The target is a bacterial DNA-deoxyinosine glycosylase.

Target sequence: MVKSFQPIITDYSKILILGSMPGEVSLAKHEYYGNPRNKFWRIFYSLMNMEYQVEYEKRYANLLECGWALWDVILSCERQGSLDINIKNAISNDFKELYRRFPGLKIIAFNGTKAYDIYRRQVGLDLKDDLVYHVLPSTSPANTMTFEMKLEKWRVLTQYRFSE

Starting nanobody, numbered sequentially along the chain: QVQLQESGGGLVQPGGSLRLSCAASGFDFSFAVMSWVRQAPGKGLEVVSDISLKGNFTYYADSVRGRFTISRDNAKNTLYLQMNSLKPEDTAVYYCAKLRHFGFSADFDYRGPGTQVTVSS

All structures and binding changes here are computed predictions, not measurements.

## Variant 1

Val33→Phe/Phe102→His is predicted to improve binding greatly. In CDR1, Val33 only grazes target Tyr12 and Leu64, whereas the larger Phe33 packs against both. In CDR3, His102 gives up the old ring's contacts with target Ile8 and Tyr60. Binder His101 trades a backbone hydrogen bond to target Ile9 for packing on Thr10, and binder Asp50 no longer sits near the like charge of target Asp11. Better hydrophobic filling at position 33 is a plausible cause, though neither mutation is tested alone. Both are carried forward.

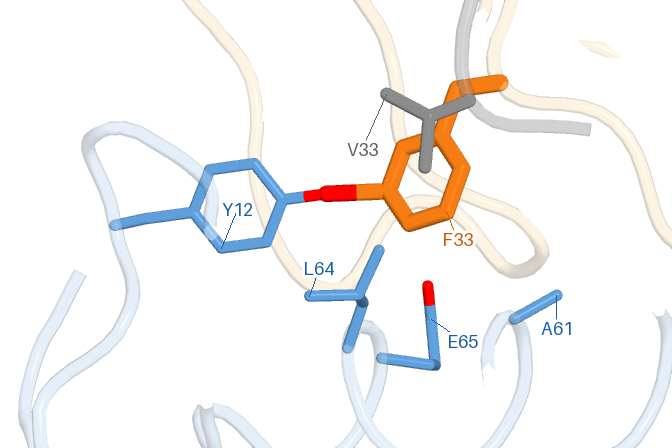
Val33→Phe beside target Tyr12 and Leu64, with the old side chain gray, the new one orange and target residues blue. These views use one predicted model apiece and draw its polar contacts as dashes; only those that persist from model to model count as bonds in the text.

## Variant 2

With Lys54→Val/Phe57→Asn in CDR2, predicted affinity falls sharply. Val54 keeps the backbone hydrogen bond to target Glu65. Phe57 lies across target Tyr12, Glu65 and Gly67, but the smaller Asn57 reaches only Tyr12, and binder Asn56 loses its hold on Glu65. A looser fit around this glutamate may explain the drop.

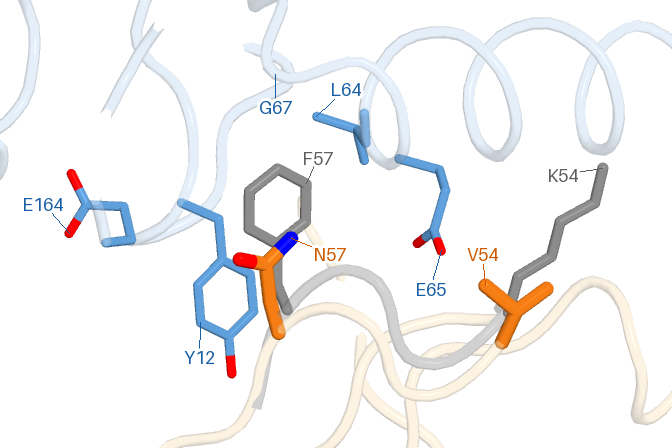
Phe57→Asn and Lys54→Val with target Tyr12, Glu65 and Gly67.

## Variant 3

Phe31→Trp/Leu53→Arg/His102→Ile/Gly103→His is predicted to be very harmful. No reliable binding pose emerges, so the new contacts are unknown. In the best design so far, Phe31 rests on target Gln53 and Lys58, Leu53 covers target Ala61 and Glu65, and Gly103 forms a backbone hydrogen bond with target Pro7. Larger residues could disturb any of these.

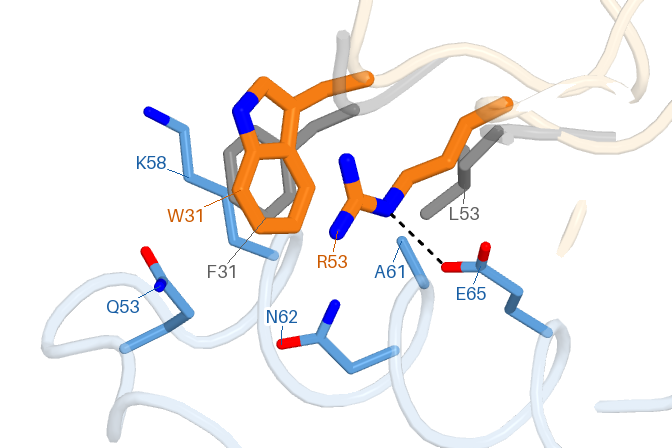
Phe31→Trp and Leu53→Arg with target Gln53, Lys58, Ala61 and Glu65.

## Variant 4

The predicted effect of Ser52→Leu/Lys54→Ser is strongly negative. Leu52 lies against target Tyr12 and Glu65 but lacks the hydroxyl that lets serine hydrogen-bond to Glu65. Ser54 bonds to that glutamate, yet binder Asn56 loses contact with it and binder Phe57 leaves target Gly67. Hydrophobic bulk seems a poor substitute for hydrogen bond donors beside a carboxylate.

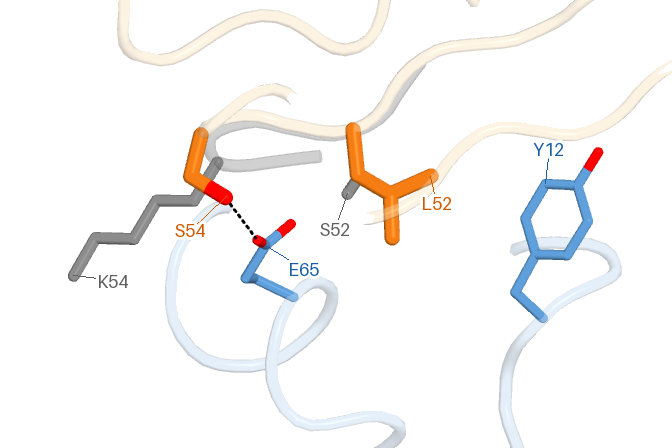
Ser52→Leu and Lys54→Ser with target Tyr12 and Glu65.

## Variant 5

Predicted binding is greatly reduced by Phe31→Leu/Phe57→His/Gly103→Leu. The nanobody cannot be placed with confidence, so contacts offer no explanation. The mutations alter the aromatic rings lying on target Lys58 and Tyr12 and add a side chain where CDR3 meets the target backbone at Pro7.

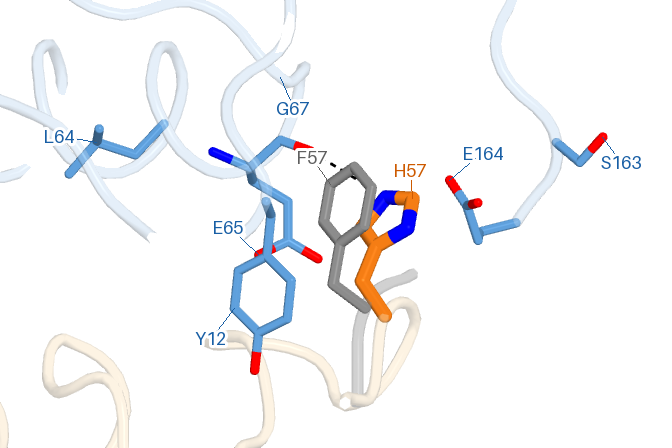
Phe57→His with target Tyr12, Glu65 and Gly67.

## Variant 6

Phe31→Glu/Ser52→Pro/Phe57→Tyr/Phe104→Trp is predicted to impair binding severely, again without a trustworthy pose. Proline cannot donate the hydrogen bond that Ser52 gives target Glu65. Tryptophan may also fit less well where Phe104 nestles among target Pro7, Trp71, Glu97, Leu98, Arg101 and Phe102. Both ideas are inferences from the old contacts.

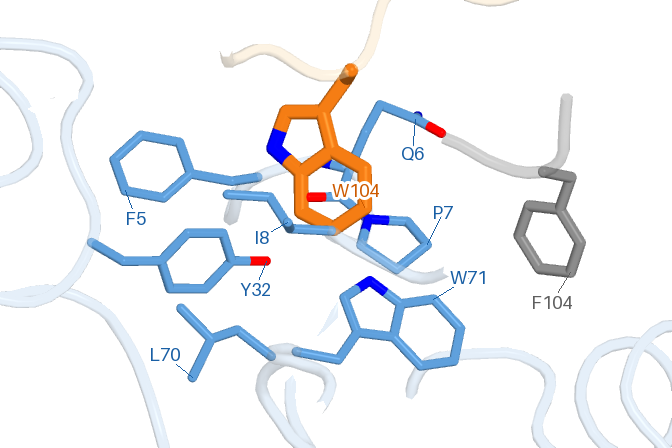
Phe104→Trp, with the variant laid onto the earlier design's pose, near target Pro7, Ile8 and Trp71.

## Variant 7

For Leu53→Tyr/His101→Tyr/Gly103→His, predicted affinity falls steeply. Beforehand, these residues touch target Ala61 and Glu65, Thr10, and Pro7, respectively; afterwards, the pose is too uncertain to read. As in variants 3 and 5, Gly103 is replaced, which hints that CDR3 needs its small size or backbone freedom.

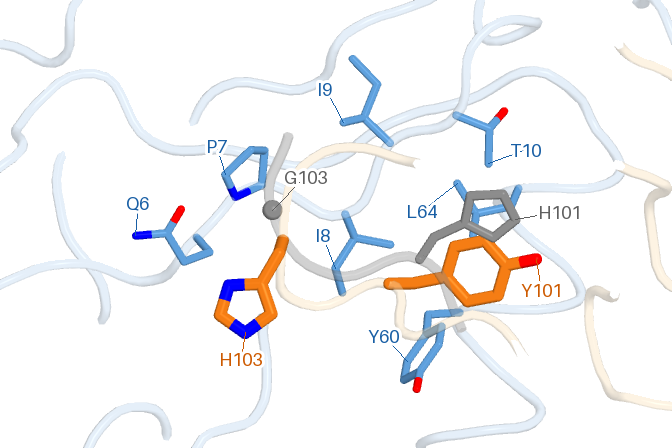
His101→Tyr and Gly103→His with target Pro7, Thr10 and Leu64.

## Variant 8

Phe33→Met/Asn56→His/His101→Asn/Gly103→Lys has a large negative predicted effect. Met33 contacts target Thr10 instead of Tyr12 and Leu64. His56 preserves the interactions with target Glu65, and Asn101 finds a hydrogen bond to target Tyr60. Lys103 loses the backbone bond to target Pro7, while neighbouring Phe104 comes away from target Trp71, Glu97 and Leu98. The likely cost is lost aromatic packing at both positions 33 and 104.

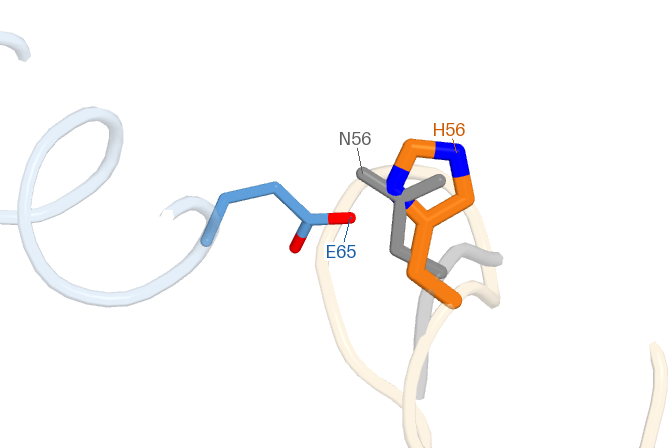
Asn56→His beside target Glu65.

## Variant 9

His101→Ala/Phe104→Val is predicted to be highly harmful. Ala101 no longer packs against target Thr10. Val104 merely brushes target Arg101 and Phe102, leaving the largely hydrophobic pocket that phenylalanine fills, and binder Gly103 loses its bond to target Pro7. These short side chains probably cannot hold CDR3 in place.

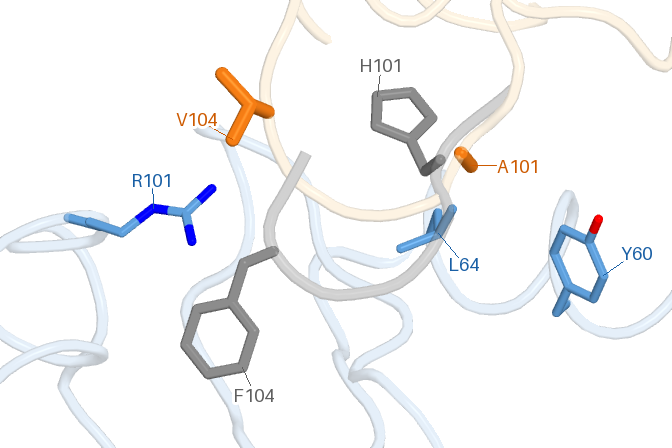
Phe104→Val and His101→Ala, with the old binder laid onto the new pose, near target Tyr60, Leu64 and Arg101.

## Variant 10

Predicted binding is reduced with Leu53→Phe/Phe57→Trp. Both residues keep their old contacts. Phe53 also reaches target Asn62, while Trp57 adds target Phe162, Glu164 and a hydrogen bond to the Glu65 backbone. CDR3 regains contacts with target Ile8, Ile9 and Tyr60, although binder Phe104 parts from target Phe102. The mostly richer contacts do not explain the decline.

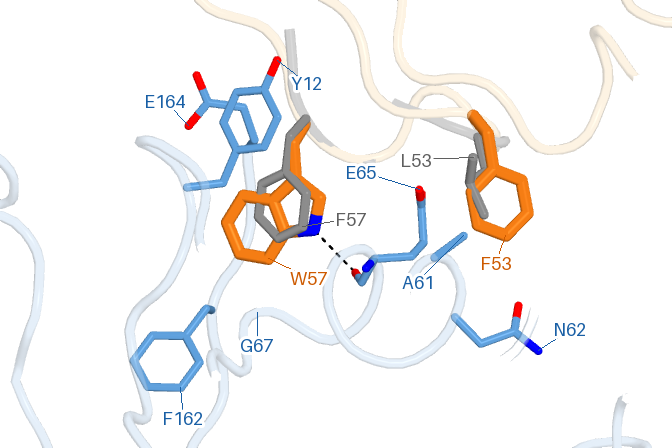
Phe57→Trp and Leu53→Phe with target Tyr12, Asn62, Glu65 and Phe162.

## Variant 11

Asp28→Tyr/Lys54→Arg/Phe104→Trp is predicted to impair binding. Tyr28 still leans on target Lys58 but, being neutral, forfeits the salt bridge. Arg54 retains the backbone bond to target Glu65, and Trp104 occupies the pocket without packing against target Phe102. The missing charge pair, the altered pocket fit or both could be responsible.

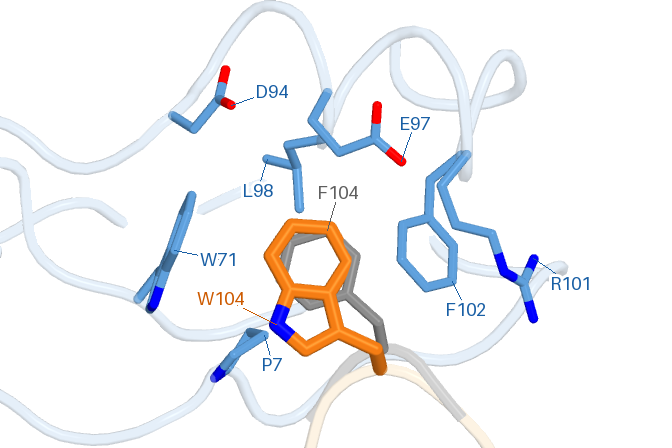
Phe104→Trp among target Pro7, Trp71, Leu98, Arg101 and Phe102.

## Variant 12

With Phe33→Gln/Ser52→Trp/His102→Phe, predicted binding is much reduced, and no dependable pose is found. Position 102 simply returns to its starting residue. The other mutations remove the ring on target Tyr12 and Leu64 and put a bulky group in place of the serine bonded to target Glu65. Either could plausibly unseat the binder.

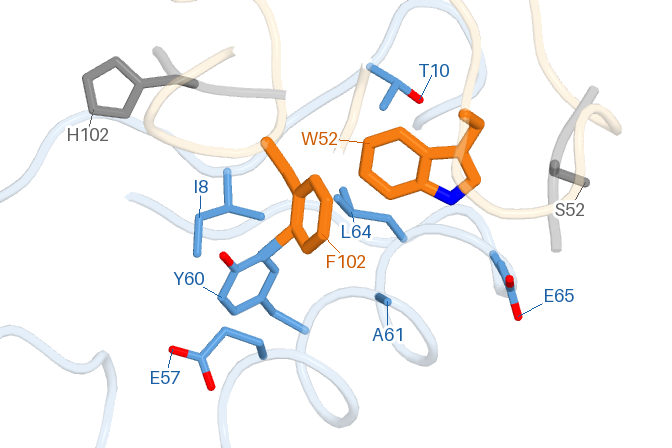
His102→Phe and Ser52→Trp with target Ile8, Tyr60, Leu64 and Glu65.

## Variant 13

With Lys54→Ser/Asn56→Arg/Phe57→His/His101→Tyr, predicted affinity rises. Ser54 adds a side-chain hydrogen bond to target Glu65 while keeping the backbone one. Arg56 loses asparagine's hydrogen bond but stays against Glu65, where its positive charge may suit. His57 keeps target Tyr12 and exchanges Glu65 and Gly67 for Glu164. In CDR3, the larger Tyr101 extends from target Thr10 to the hydrophobic Leu64.

All four are carried forward, and none can be credited alone. Ser54, His57 and Tyr101 each appear in earlier losing variants, so those losses may owe more to the accompanying mutations, such as those at Ser52 and Gly103.

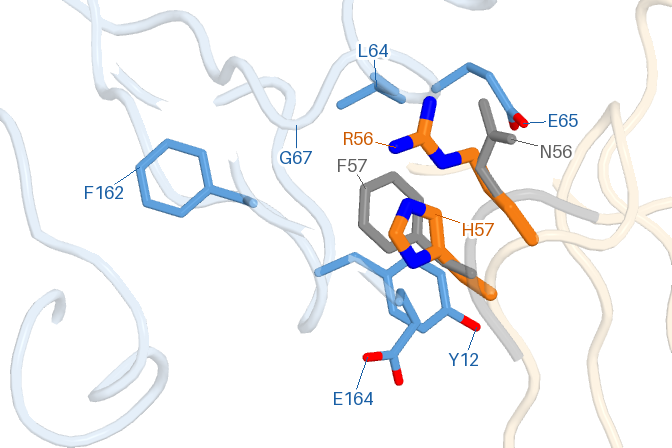
Phe57→His and Asn56→Arg with target Tyr12, Glu65 and Glu164.

## Variant 14

Leu99→Ile/Ser105→Glu/Ala106→Pro, all in CDR3, is predicted to be helpful. Ser105 has no stable partner, whereas Glu105 forms a salt bridge with target Arg101 beside the pocket holding binder Phe104. Binder Phe33 also gains packing against target Tyr12 and Glu65. Positions 99 and 106 make no lasting target contact before or after, though proline may stiffen the loop. The salt bridge is the most direct explanation, but it is not isolated. All three mutations join the best design so far.

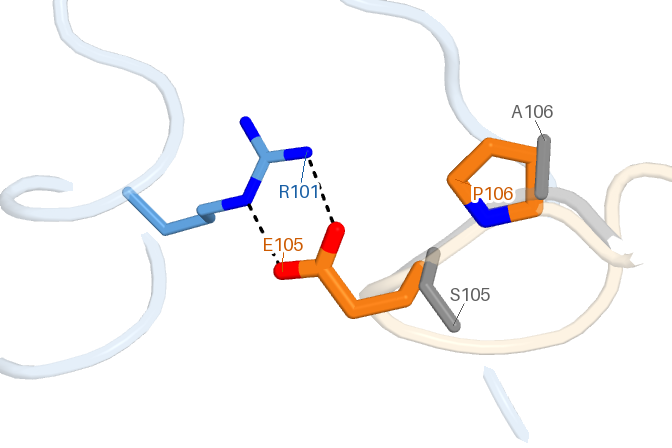
Ser105→Glu and Ala106→Pro with target Arg101.

## Variant 15

The predicted effect of Phe31→Trp/Phe33→Tyr/Ser54→Asn is strongly negative. Trp31 keeps the same partners. Tyr33 makes hydrogen bonds to target Ala61 and Glu65 but stops packing on Tyr12 and Leu64. Asn54 loses both of serine's bonds to Glu65, and binder Asp28 and Arg56 lose packing on target Lys58 and Glu65, respectively. The new polar bonds apparently do not repay these losses.

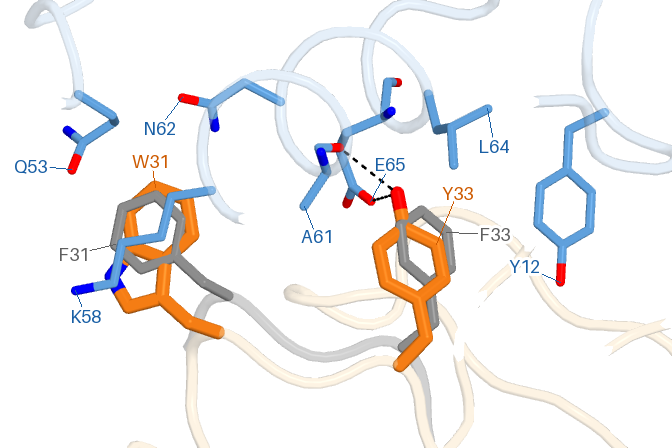
Phe33→Tyr and Phe31→Trp with target Tyr12, Lys58, Ala61 and Glu65.

## Variant 16

Phe31→Tyr/Leu53→His is predicted to be harmful. Tyr31 keeps target Lys58 but swaps Gln53 and Asn62 for Ala61. His53 retains leucine's contacts and adds a hydrogen bond to the Ala61 backbone. Elsewhere, binder Phe33 slips off target Tyr12 and Glu65, and binder Asp28 loses packing on Lys58. Poorer CDR1 packing may outweigh the added bonding.

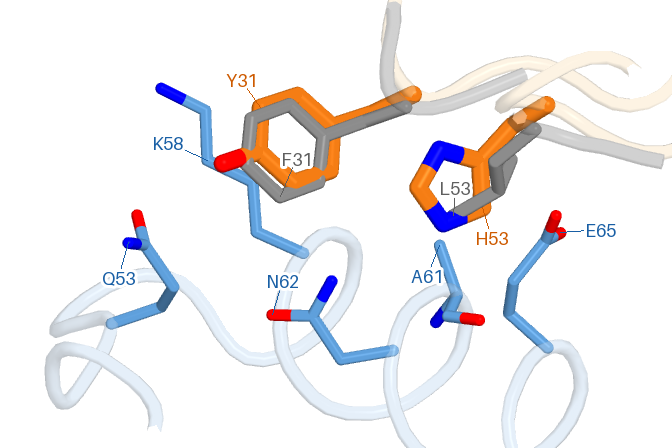
Phe31→Tyr and Leu53→His with target Gln53, Lys58, Ala61 and Asn62.

## Variant 17

Predicted affinity falls a long way with Ser54→Arg/His102→Leu/Gly103→Leu/Phe104→Ile. Arg54 holds target Glu65 by its backbone alone, and Leu102 touches target Ile8 instead of Gln6. Leu103 loses the bond to target Pro7, Ile104 reaches only target Pro7 and Phe102, and the salt bridge from binder Glu105 disappears. As in variant 9, a branched aliphatic residue seems unable to replace the ring at 104.

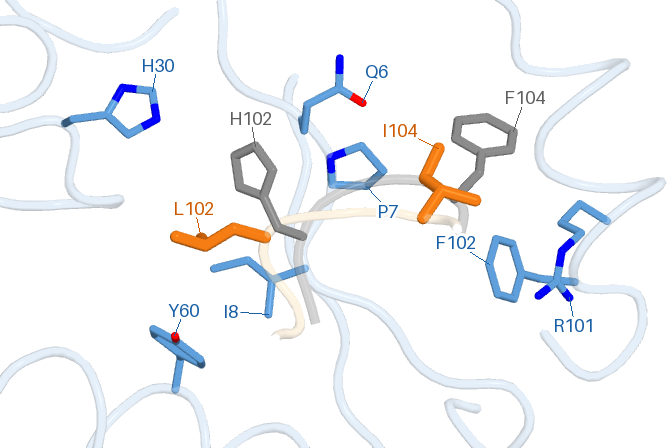
Phe104→Ile and His102→Leu with target Pro7, Ile8, Arg101 and Phe102.

## Variant 18

Thr58→Tyr/Tyr59→Asp/Tyr101→Thr leaves predicted binding essentially unchanged. Position 58 stays marginal, while Asp59 gains packing and a backbone hydrogen bond with target Tyr12. Thr101 keeps target Thr10 and Leu64 and adds a backbone bond to Ile9. These gains may be offset as binder Phe33, His102 and Phe104 lose target Glu65, Gln6 and Phe102, respectively. The mutations are not kept.

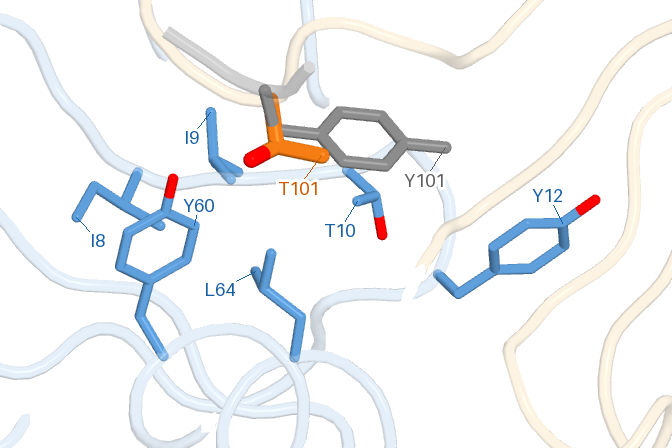
Tyr101→Thr with target Ile9, Thr10 and Leu64.

## Final design

Variant 14 is the overall best, with predicted binding far better than at the start. It carries Val33→Phe/Lys54→Ser/Asn56→Arg/Phe57→His/Leu99→Ile/His101→Tyr/Phe102→His/Ser105→Glu/Ala106→Pro, and its interface is modelled with confidence.

Final sequence: QVQLQESGGGLVQPGGSLRLSCAASGFDFSFAFMSWVRQAPGKGLEVVSDISLSGRHTYYADSVRGRFTISRDNAKNTLYLQMNSLKPEDTAVYYCAKIRYHGFEPDFDYRGPGTQVTVSS

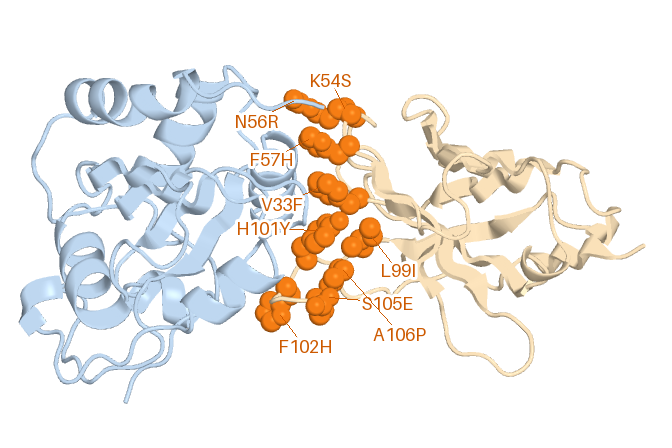
The final complex, with the target pale blue, the binder pale orange and side chains that differ from the start as orange spheres.

## What the target wants

Because mutations always come in groups, preferences at single positions are inferences. In CDR3, the predictions favor Gly103 bonded to the backbone of target Pro7, Phe104 in the pocket around target Trp71 and Leu98, and an acidic residue at 105 facing target Arg101. Binder position 101 is more forgiving, with either tyrosine or threonine covering target Thr10 and Leu64.

Along the target helix from Lys58 to Glu65, they favor binder Asp28 for its salt bridge and Phe31, Phe33 and Leu53 for hydrophobic packing, with Phe33 also reaching target Tyr12. Target Glu65 is best served by small hydrogen bond donors, binder Ser52 and Ser54, with Arg56 alongside.

The predictions argue against any side chain at binder position 103, smaller aliphatic residues at 104, bulk at 52 and polar replacements at 33. Enlarging the rings at 31, 57 or 104 never features in a variant with improved predicted binding, even when it adds contacts.